Client: My target is a DUF3846 domain-containing protein from Staphylococcus.

Target sequence: MRTFYMYSEKTQSLTTINAHETVDTLKLFYQIIGCNIVEMVYLDHGITIVVDEEGLLKNPIDINVIKEKKTNQTMQMTGNMIFIAIDEYGQTVGLNEKQMKYIEKELEIVTIPISLLT

Starting nanobody, numbered sequentially: QVQLVESGGGLAQAGGSLRLSCAASGRTISDFIMAWFRQPPGKEREFVAAGNWSRGTTYYADSVKGRFTISRDNAKNTVYLQMNSLKPEDTAVYYCAAIEPLSPPTLDVLLYWGQGTQVTVSS

Modelled complex:
């Protein structure tokens, strides 16, 4: 059983996804995000964010701002976001306890109207 | 660097009103998109209201439209949130935020937070 976190743009909240080891993760990501091509954004601590690669091309209403508290660095992404881990062989694996705590405590995630920035 | 300090929180009855203030120092609020967020108990931080006064626009979450008003006083370097017709669902820690655009037309920003002020609405 692999554990992922999902940030829902609609509910503005983190939720847990549990995926059996036999689940095709790429198909799962397409379904949850609502897309047919994903982008991987690599963070520190072995954490990766999966997002719609073409999200900005779909005339989004909202944008997510992710701030890393310790560095004050921010990232901007559209749509639902899935937090996964990647092992040393490049394979998708579940988040461990340290990674889950890092996402909960060291990342600030907010959703704002994109028109605030345009 | 900007410092943000919220005030005006407290206890209110349902149907009542409160006015939150966000005093900024270090930089002028006219450099930023100013916003309010809130964090209800056991939930994540959610958007409430924002003002982009350089463009003459304000934005409100659907849950607060018609009840809350964001405003500013540039001379006092202060942003306000007038909260009317309060509901128990408005109970949260309210945070002031400054959003600094870095490289228009890109979407890159810096995000600065206040420490928050508690609002509790009893039924």
């Amino acid at each position: 059983m692999r554990t992922f976190y999902m940030y829902s743009e609609k509910t503005q909240s983190l939720t847990t996804i549990n995926a059996h080891e036999t689940v095709d993760t790429l198909k799962l990501f397409y379904q949850i995000i609502g897309c047919n091509i994903v982008e991987m954004v690599y963070l520190d601590h072995g954490i990766t964010i999966v997002v719609d690669e073409e999200g900005l091309l779909k005339n989004p209403i909202d944008i997510n701002v992710i701030k890393e508290k310790k560095t004050n660095q921010t990232m901007q992404m559209t749509g639902n976001m899935i937090f996964i881990a990647i092992d040393e062989y490049g394979q998708t694996v579940g988040l461990n306890e340290k990674q889950m705590k890092y996402i909960e405590k060291e990342l600030e995630i907010v959703t704002i109207p994109i028109s605030l920035l345009t | 660097q900007v410092q943000l300090v919220e005030s005006g929180g407290g206890l209110a009855q349902a149907g009542g009103s409160l006015r939150l203030s966000c005093a900024a120092s270090g930089r002028t609020i006219s450099d930023f998109i100013m916003a309010w967020f809130r964090q209800p108990p056991g939930k994540e931080r959610e958007f409430v209201a924002a003002g982009n006064w350089s463009r003459g626009t304000t934005y409100y979450a659907d849950s607060v439209k018609g009840r809350f008003t964001i405003s500013r006083d540039n001379a006092k370097n202060t942003v306000y949130l007038q909260m009317n017709s309060l509901k128990p669902e408005d109970t949260a820690v309210y945070y002031c935020a400054a959003i600094e655009p870095l490289s228009p037309p890109t979407l890159d920003v810096l995000l600065y937070w206040g420490q928050g002020t508690q609002v509790t609405v009893s039924s």

Consultant: Every structure and binding outcome here is a computed prediction, not a measurement.

Client: My colleague expects the nanobody variant with Ala50Tyr, Tyr59Asp and Val109Asn to bind more poorly than the starting template. Is that true?

Consultant: Yes, predicted binding is far poorer, with no reliable pose. In CDR2, Ala50 and Tyr59 pack against target Leu116; in CDR3, Val109 meets target Val65 and Leu117. Crowding or added polarity could spoil these hydrophobic contacts.

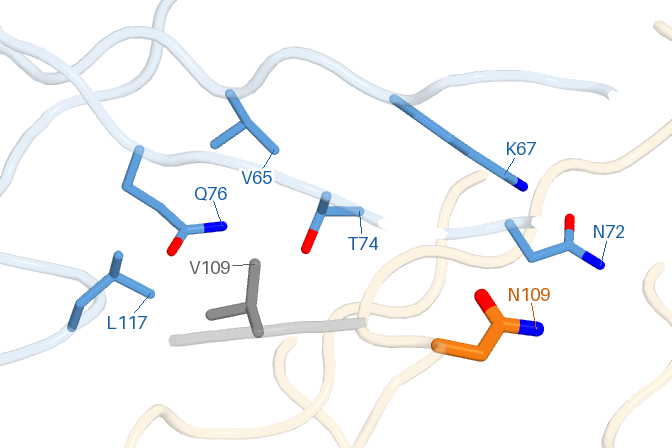
Val109Asn overlaid on the template's pose near target Val65 and Leu117, with old side chains gray, new ones orange and target residues blue. Dashes in these pictures mark polar contacts in a single prediction; a bond that most other predictions lack is treated as absent in the text.

Client: In what direction would Asn52Lys, Leu107Tyr and Leu110Gln move binding?

Consultant: Upward, by prediction, so this becomes the template. Tyr107 in CDR3 keeps leucine's contacts with target Ile63, Ile114 and Leu117 and adds Leu56, Gln76 and Thr118. Lys52 in CDR2 hydrogen-bonds to the target backbone at Ser115 and Thr118 instead of Leu116, while binder Arg55 releases Thr118. Gln110 gains a hydrogen bond to target Asn72's backbone. Any of these could contribute.

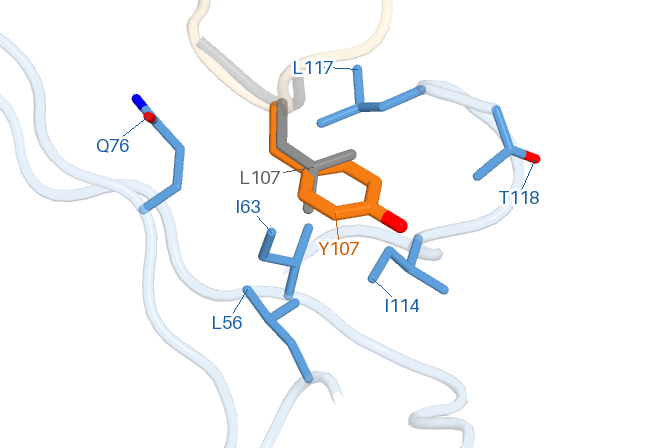
Leu107Tyr among target Leu56, Ile63, Ile114 and Leu117.

Client: Would you expect Tyr59Trp, Tyr107Phe and Asp108Thr to loosen the hold?

Consultant: Yes, the modelled hold loosens greatly. Phe107 loses target Gln76, and binder Lys52 loses Ser115 and Leu116. Yet Trp59 adds target Pro113, and position 108 only grazes Gln76 either way, so the contacts hardly explain so large a drop.

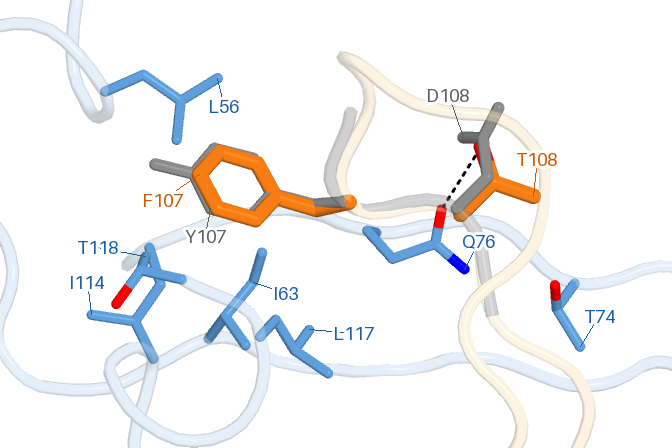
Tyr107Phe and Asp108Thr near target Ile63, Gln76 and Leu117.

Client: Should I expect Tyr59Glu and Pro101Leu to boost binding?

Consultant: Yes, a boost is predicted, and both enter the template. Glu59 keeps tyrosine's contact with target Leu116, adds Pro113 and hydrogen-bonds to Ser115. In CDR3, Leu101 reaches target Leu117, where proline makes no steady contact, and binder Ile99 now meets Ile112. The added hydrophobic packing may outweigh the contacts that binder Lys52 and Tyr107 shed.

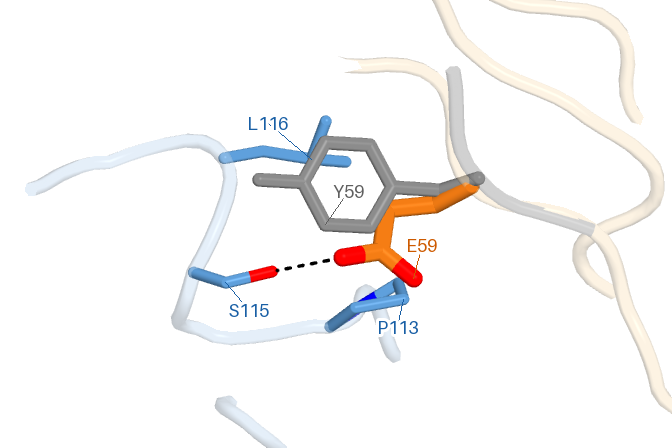
Tyr59Glu beside target Pro113, Ser115 and Leu116.

Client: Before I order Ile33Lys, Glu59Ser and Leu111Phe, do they hurt binding?

Consultant: Yes, predicted binding suffers badly, and no dependable pose emerges. Lysine puts a charge where Ile33 of CDR1 meets target Leu116, serine shortens position 59, and phenylalanine enlarges the CDR3 residue against target Val65. Any could be responsible.

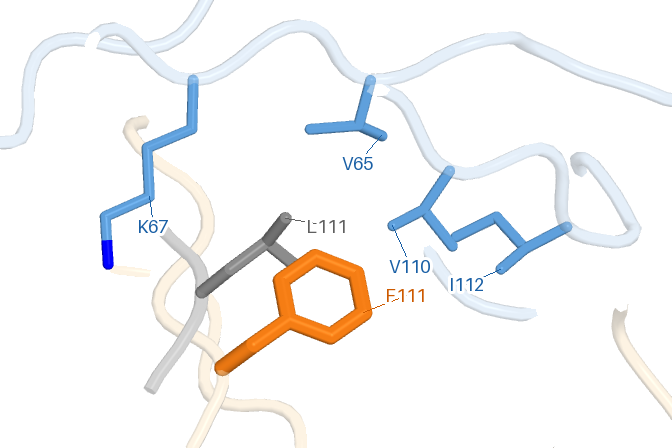
Leu111Phe near target Val65, Lys67, Val110 and Ile112.

Client: Would Ile33Leu and Val109Ala tighten or loosen the grip?

Consultant: Loosen it sharply in the prediction, leaving the pose uncertain. Alanine probably cannot fill valine's place against target Val65, Gln76 and Leu117, and leucine may fit target Leu116 differently from isoleucine.

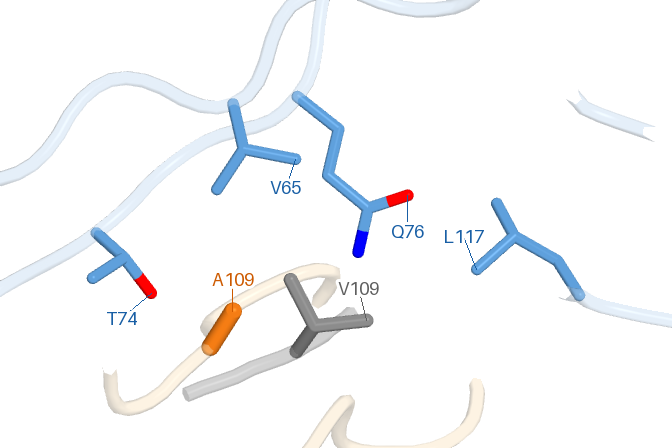
Val109Ala beside target Val65, Thr74, Gln76 and Leu117.

Client: My colleague suspects Leu111Asn binds more poorly than the template. Do you agree?

Consultant: Yes, far more poorly as modelled; this substitution alone leaves no credible pose. Leu111 packs against target Val65 while its backbone hydrogen-bonds to Lys67. Asparagine is similar in size but polar, suggesting that this site needs hydrophobic packing.

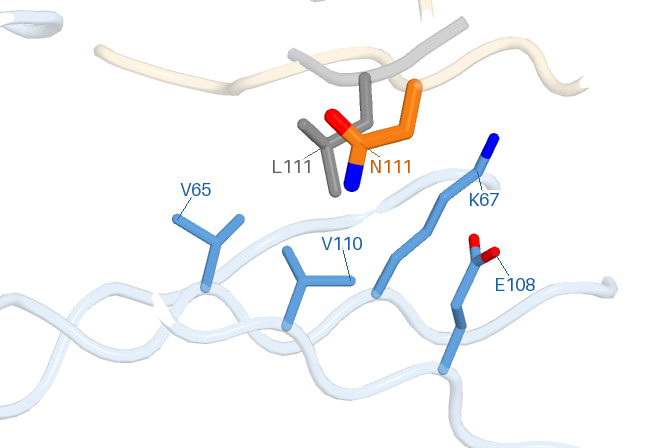
Leu111Asn near target Val65, Lys67, Glu108 and Val110.

Client: Which way would Leu101Tyr and Tyr107Ile move binding?

Consultant: Steeply downward, the predictions say. Tyr101 only brushes target Leu117, which leucine covers. Ile107 touches target Ile63 and Gln76 but loses Leu56, Ile114, Leu117 and Thr118. Both changes appear to uncover the target's hydrophobic helix.

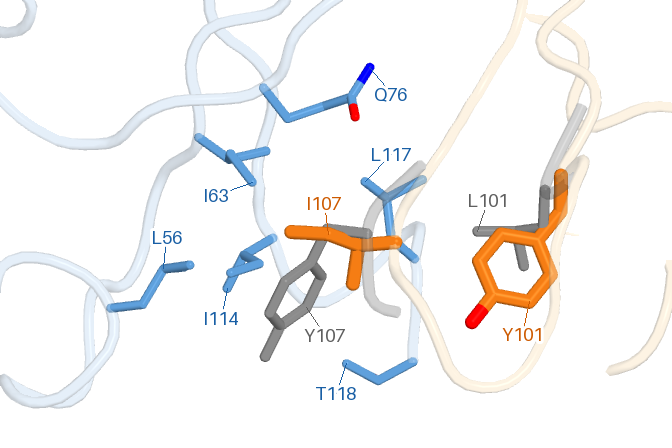
Tyr107Ile and Leu101Tyr near target Ile63, Ile114 and Leu117.

Client: Would Glu59Tyr and Tyr107Phe weaken the hold?

Consultant: Yes, the computed hold weakens. Tyr59 lacks glutamate's hydrogen bond to target Ser115 and its Pro113 contact, and binder Ile99 leaves target Ile112. Phe107 keeps tyrosine's partners, which points toward position 59, although the missing hydroxyl could matter too.

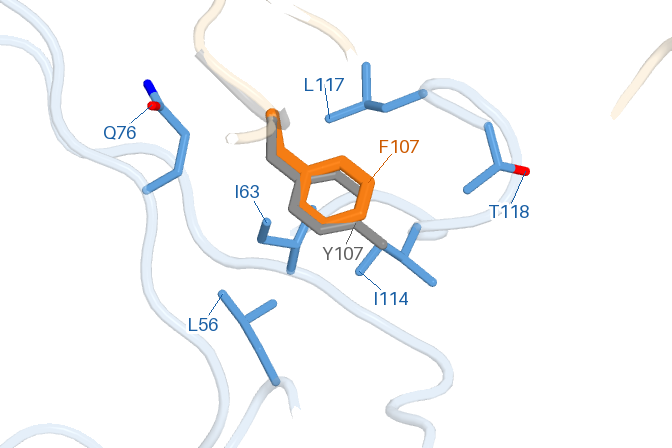
Tyr107Phe among target Leu56, Ile63, Ile114 and Leu117.

Client: Is a boost likely from Asp108Trp?

Consultant: No, expect a large decline. Aspartate only skims target Gln76, and tryptophan only skims Thr74 and Gln76. However, binder Tyr107 loses target Leu56 and Ile63, and binder Ile99 loses Ile112. Position 108 may therefore help shape CDR3 despite making little contact itself.

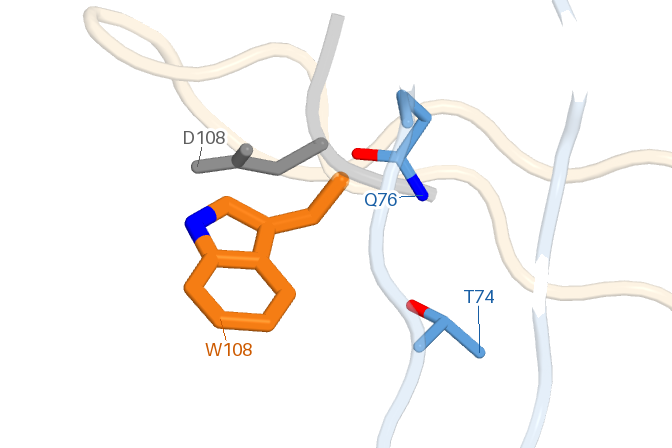
Asp108Trp near target Thr74 and Gln76.

Client: Before Lys52Tyr, Leu101Ile and Tyr107Arg go on the order sheet, do they hurt?

Consultant: Yes, predicted binding falls heavily. Tyr52 loses lysine's hydrogen bonds to the backbone of target Leu116 and Thr118. Arg107 trades the ring's packing for a backbone hydrogen bond with target Gln76; its charge probably suits that hydrophobic patch poorly. Ile101 still meets target Leu117.

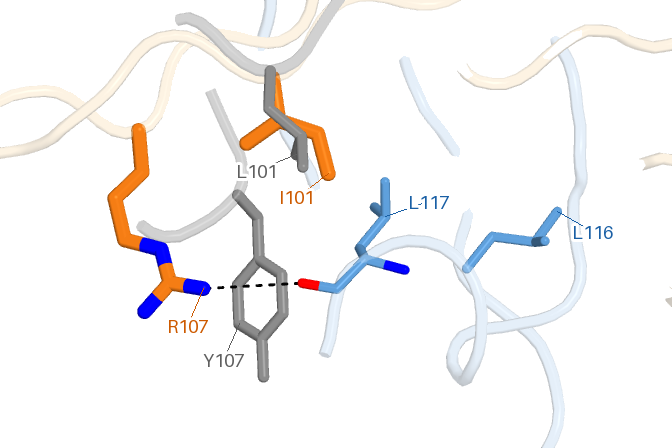
Tyr107Arg and Leu101Ile near target Leu116 and Leu117, with the template overlaid on the variant's pose.

Client: Would the grip tighten or loosen with Ile33Val and Gln110Tyr?

Consultant: It is predicted to loosen greatly. Val33 still touches target Leu116, while Tyr110 replaces the hydrogen bond to target Asn72's backbone with packing. Binder Tyr107 also loses target Leu56 and Ile63, and binder Ile99 loses Ile112, suggesting a shifted CDR3.

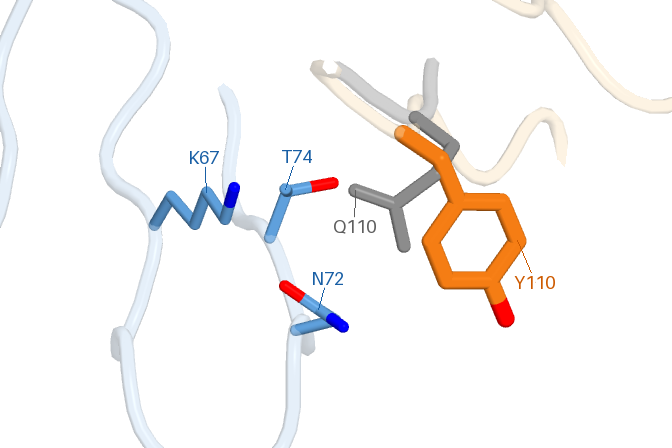
Gln110Tyr beside target Lys67, Asn72 and Thr74.

Client: Is my colleague right that Lys52Arg binds more poorly than the template?

Consultant: No, it is predicted to bind more strongly, and it becomes the template. Both side chains hydrogen-bond to the backbone of target Leu116 and Thr118, so the contacts do not explain the gain. Arginine's broad guanidinium group may engage the carbonyls at this helix end more favorably.

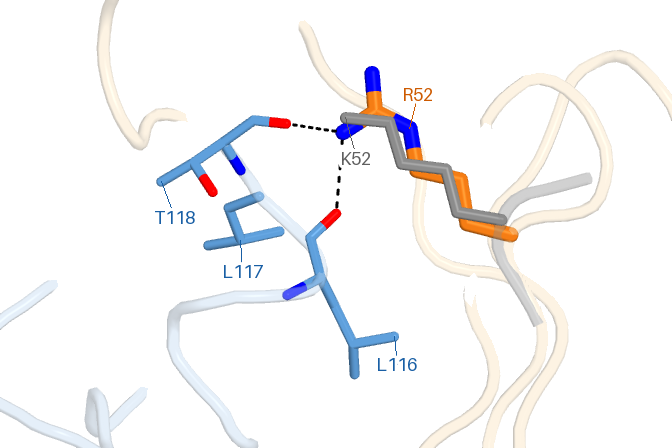
Lys52Arg beside target Leu116, Leu117 and Thr118.

Client: In what direction would Ala50Tyr, Ile99Phe and Leu101Met shift binding?

Consultant: Far downward, as computed. Tyr50 and Phe99 both press on target Leu116, and Met101 retains Leu117. But binder Phe47 and Glu59 lose Leu116, and Phe47 loses its backbone hydrogen bond to target Gln12. The added rings may crowd out their neighbors.

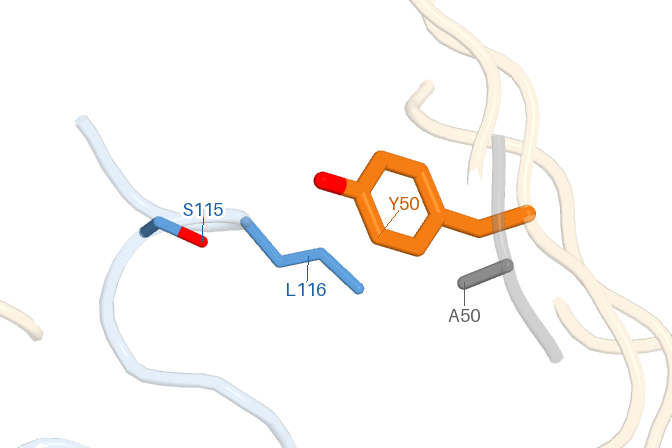
Ala50Tyr beside target Ser115 and Leu116.

Client: Do you expect Arg52Glu, Tyr107Leu and Val109Met to loosen the hold?

Consultant: Yes, the modelled hold loosens. Glu52 cannot donate arginine's hydrogen bonds, and Leu107 keeps only target Ile63 and Leu117. Met109 adds target Gln76 and Ile112, and binder Arg55 engages Leu116 and Thr118, but apparently not enough to compensate.

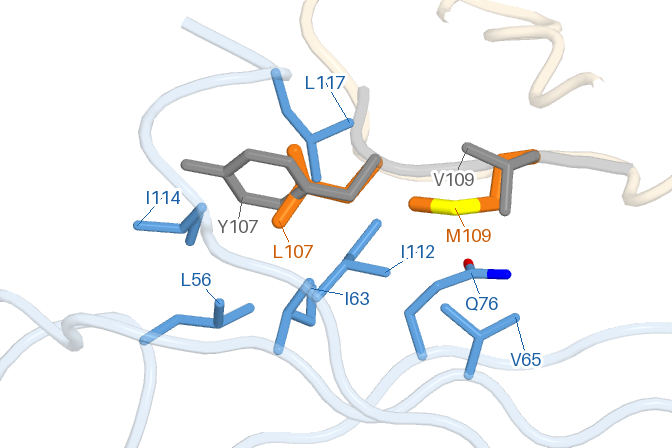
Tyr107Leu and Val109Met near target Ile63, Val65, Ile112 and Leu117.

Client: Should I expect Leu111Ile to boost binding?

Consultant: No, a decline is predicted. Isoleucine preserves the contacts with target Val65 and Lys67, but binder Tyr107 loses target Leu56 and Ile63, and binder Arg52 loses its bond to Thr118. Branching nearer the backbone may nudge the loop out of place.

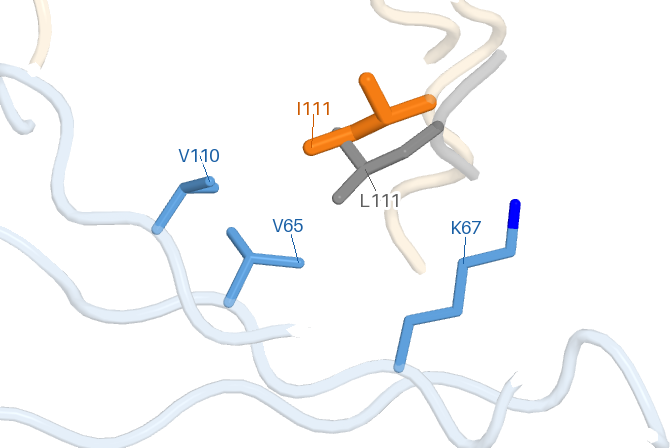
Leu111Ile beside target Val65, Lys67 and Val110.

Client: If I order Ile33Glu, Arg52His and Leu111Met, will binding suffer?

Consultant: Yes, severely in the prediction. Charged Glu33 scarcely reaches target Leu116, which binder Phe47 and Glu59 also lose. His52 rests against Leu116 without arginine's hydrogen bonds. Met111 keeps the backbone bond to target Lys67 but leaves Val65.

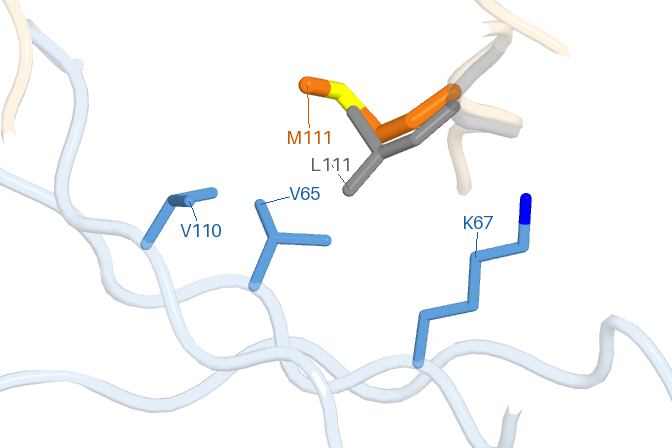
Leu111Met near target Val65, Lys67 and Val110.

Client: Would Arg52Tyr and Leu111Ser tighten or loosen the grip?

Consultant: Loosen it greatly, as modelled, with no trustworthy pose. Tyrosine probably cannot reproduce arginine's bonds to target Leu116 and Thr118, and small, polar serine is unlikely to cover target Val65.

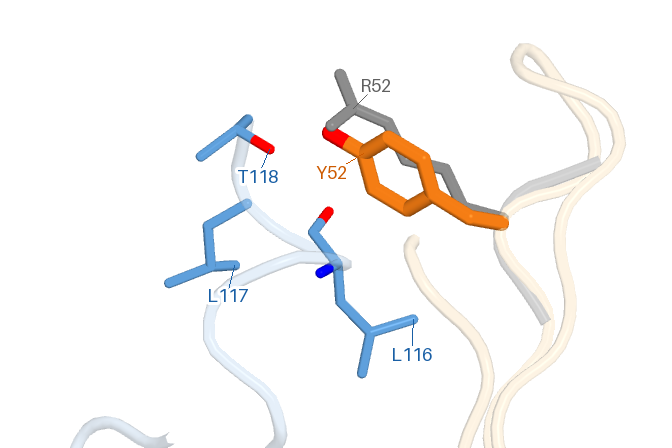
Arg52Tyr overlaid on the template's pose near target Leu116, Leu117 and Thr118.

Client: Which design comes out best overall?

Consultant: The template carrying Asn52Arg, Tyr59Glu, Pro101Leu, Leu107Tyr and Leu110Gln. It is predicted to bind far better than the starting nanobody, with a confidently modelled interface.

Final sequence: QVQLVESGGGLAQAGGSLRLSCAASGRTISDFIMAWFRQPPGKEREFVAAGRWSRGTTEYADSVKGRFTISRDNAKNTVYLQMNSLKPEDTAVYYCAAIELLSPPTYDVQLYWGQGTQVTVSS

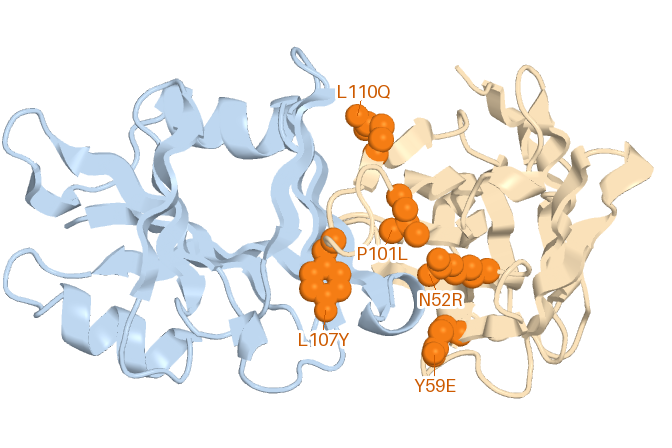
The final complex, with the target pale blue, the binder pale orange and side chains that differ from the start as orange spheres.

Client: What does this target want from a binder?

Consultant: The predictions favor close hydrophobic packing around the target's terminal helix and neighboring strands. Binder Ile33, Phe47 and a small Ala50 surround target Leu116. Leu101 and Val109 cover target Leu117, while Tyr107 spreads an aromatic ring across target Leu56, Ile63, Ile114 and Leu117. Leucine at 111 suits target Val65 better than even isoleucine does. Binder Phe37, Ile99 and Trp113 cover the strand bearing target Val110 and Ile112.

Around that core, they favor polar side chains: Arg52 donating hydrogen bonds to the backbone of target Leu116 and Thr118, Glu59 bonding to target Ser115, and Gln110 to target Asn72's backbone.

They argue against polar residues at binder position 111 and tryptophan at 108. Less certainly, because these substitutions come in combinations, they also discourage charge at 33 or 107, bulk at 50, small or polar residues at 109, and aromatic or acidic residues at 52.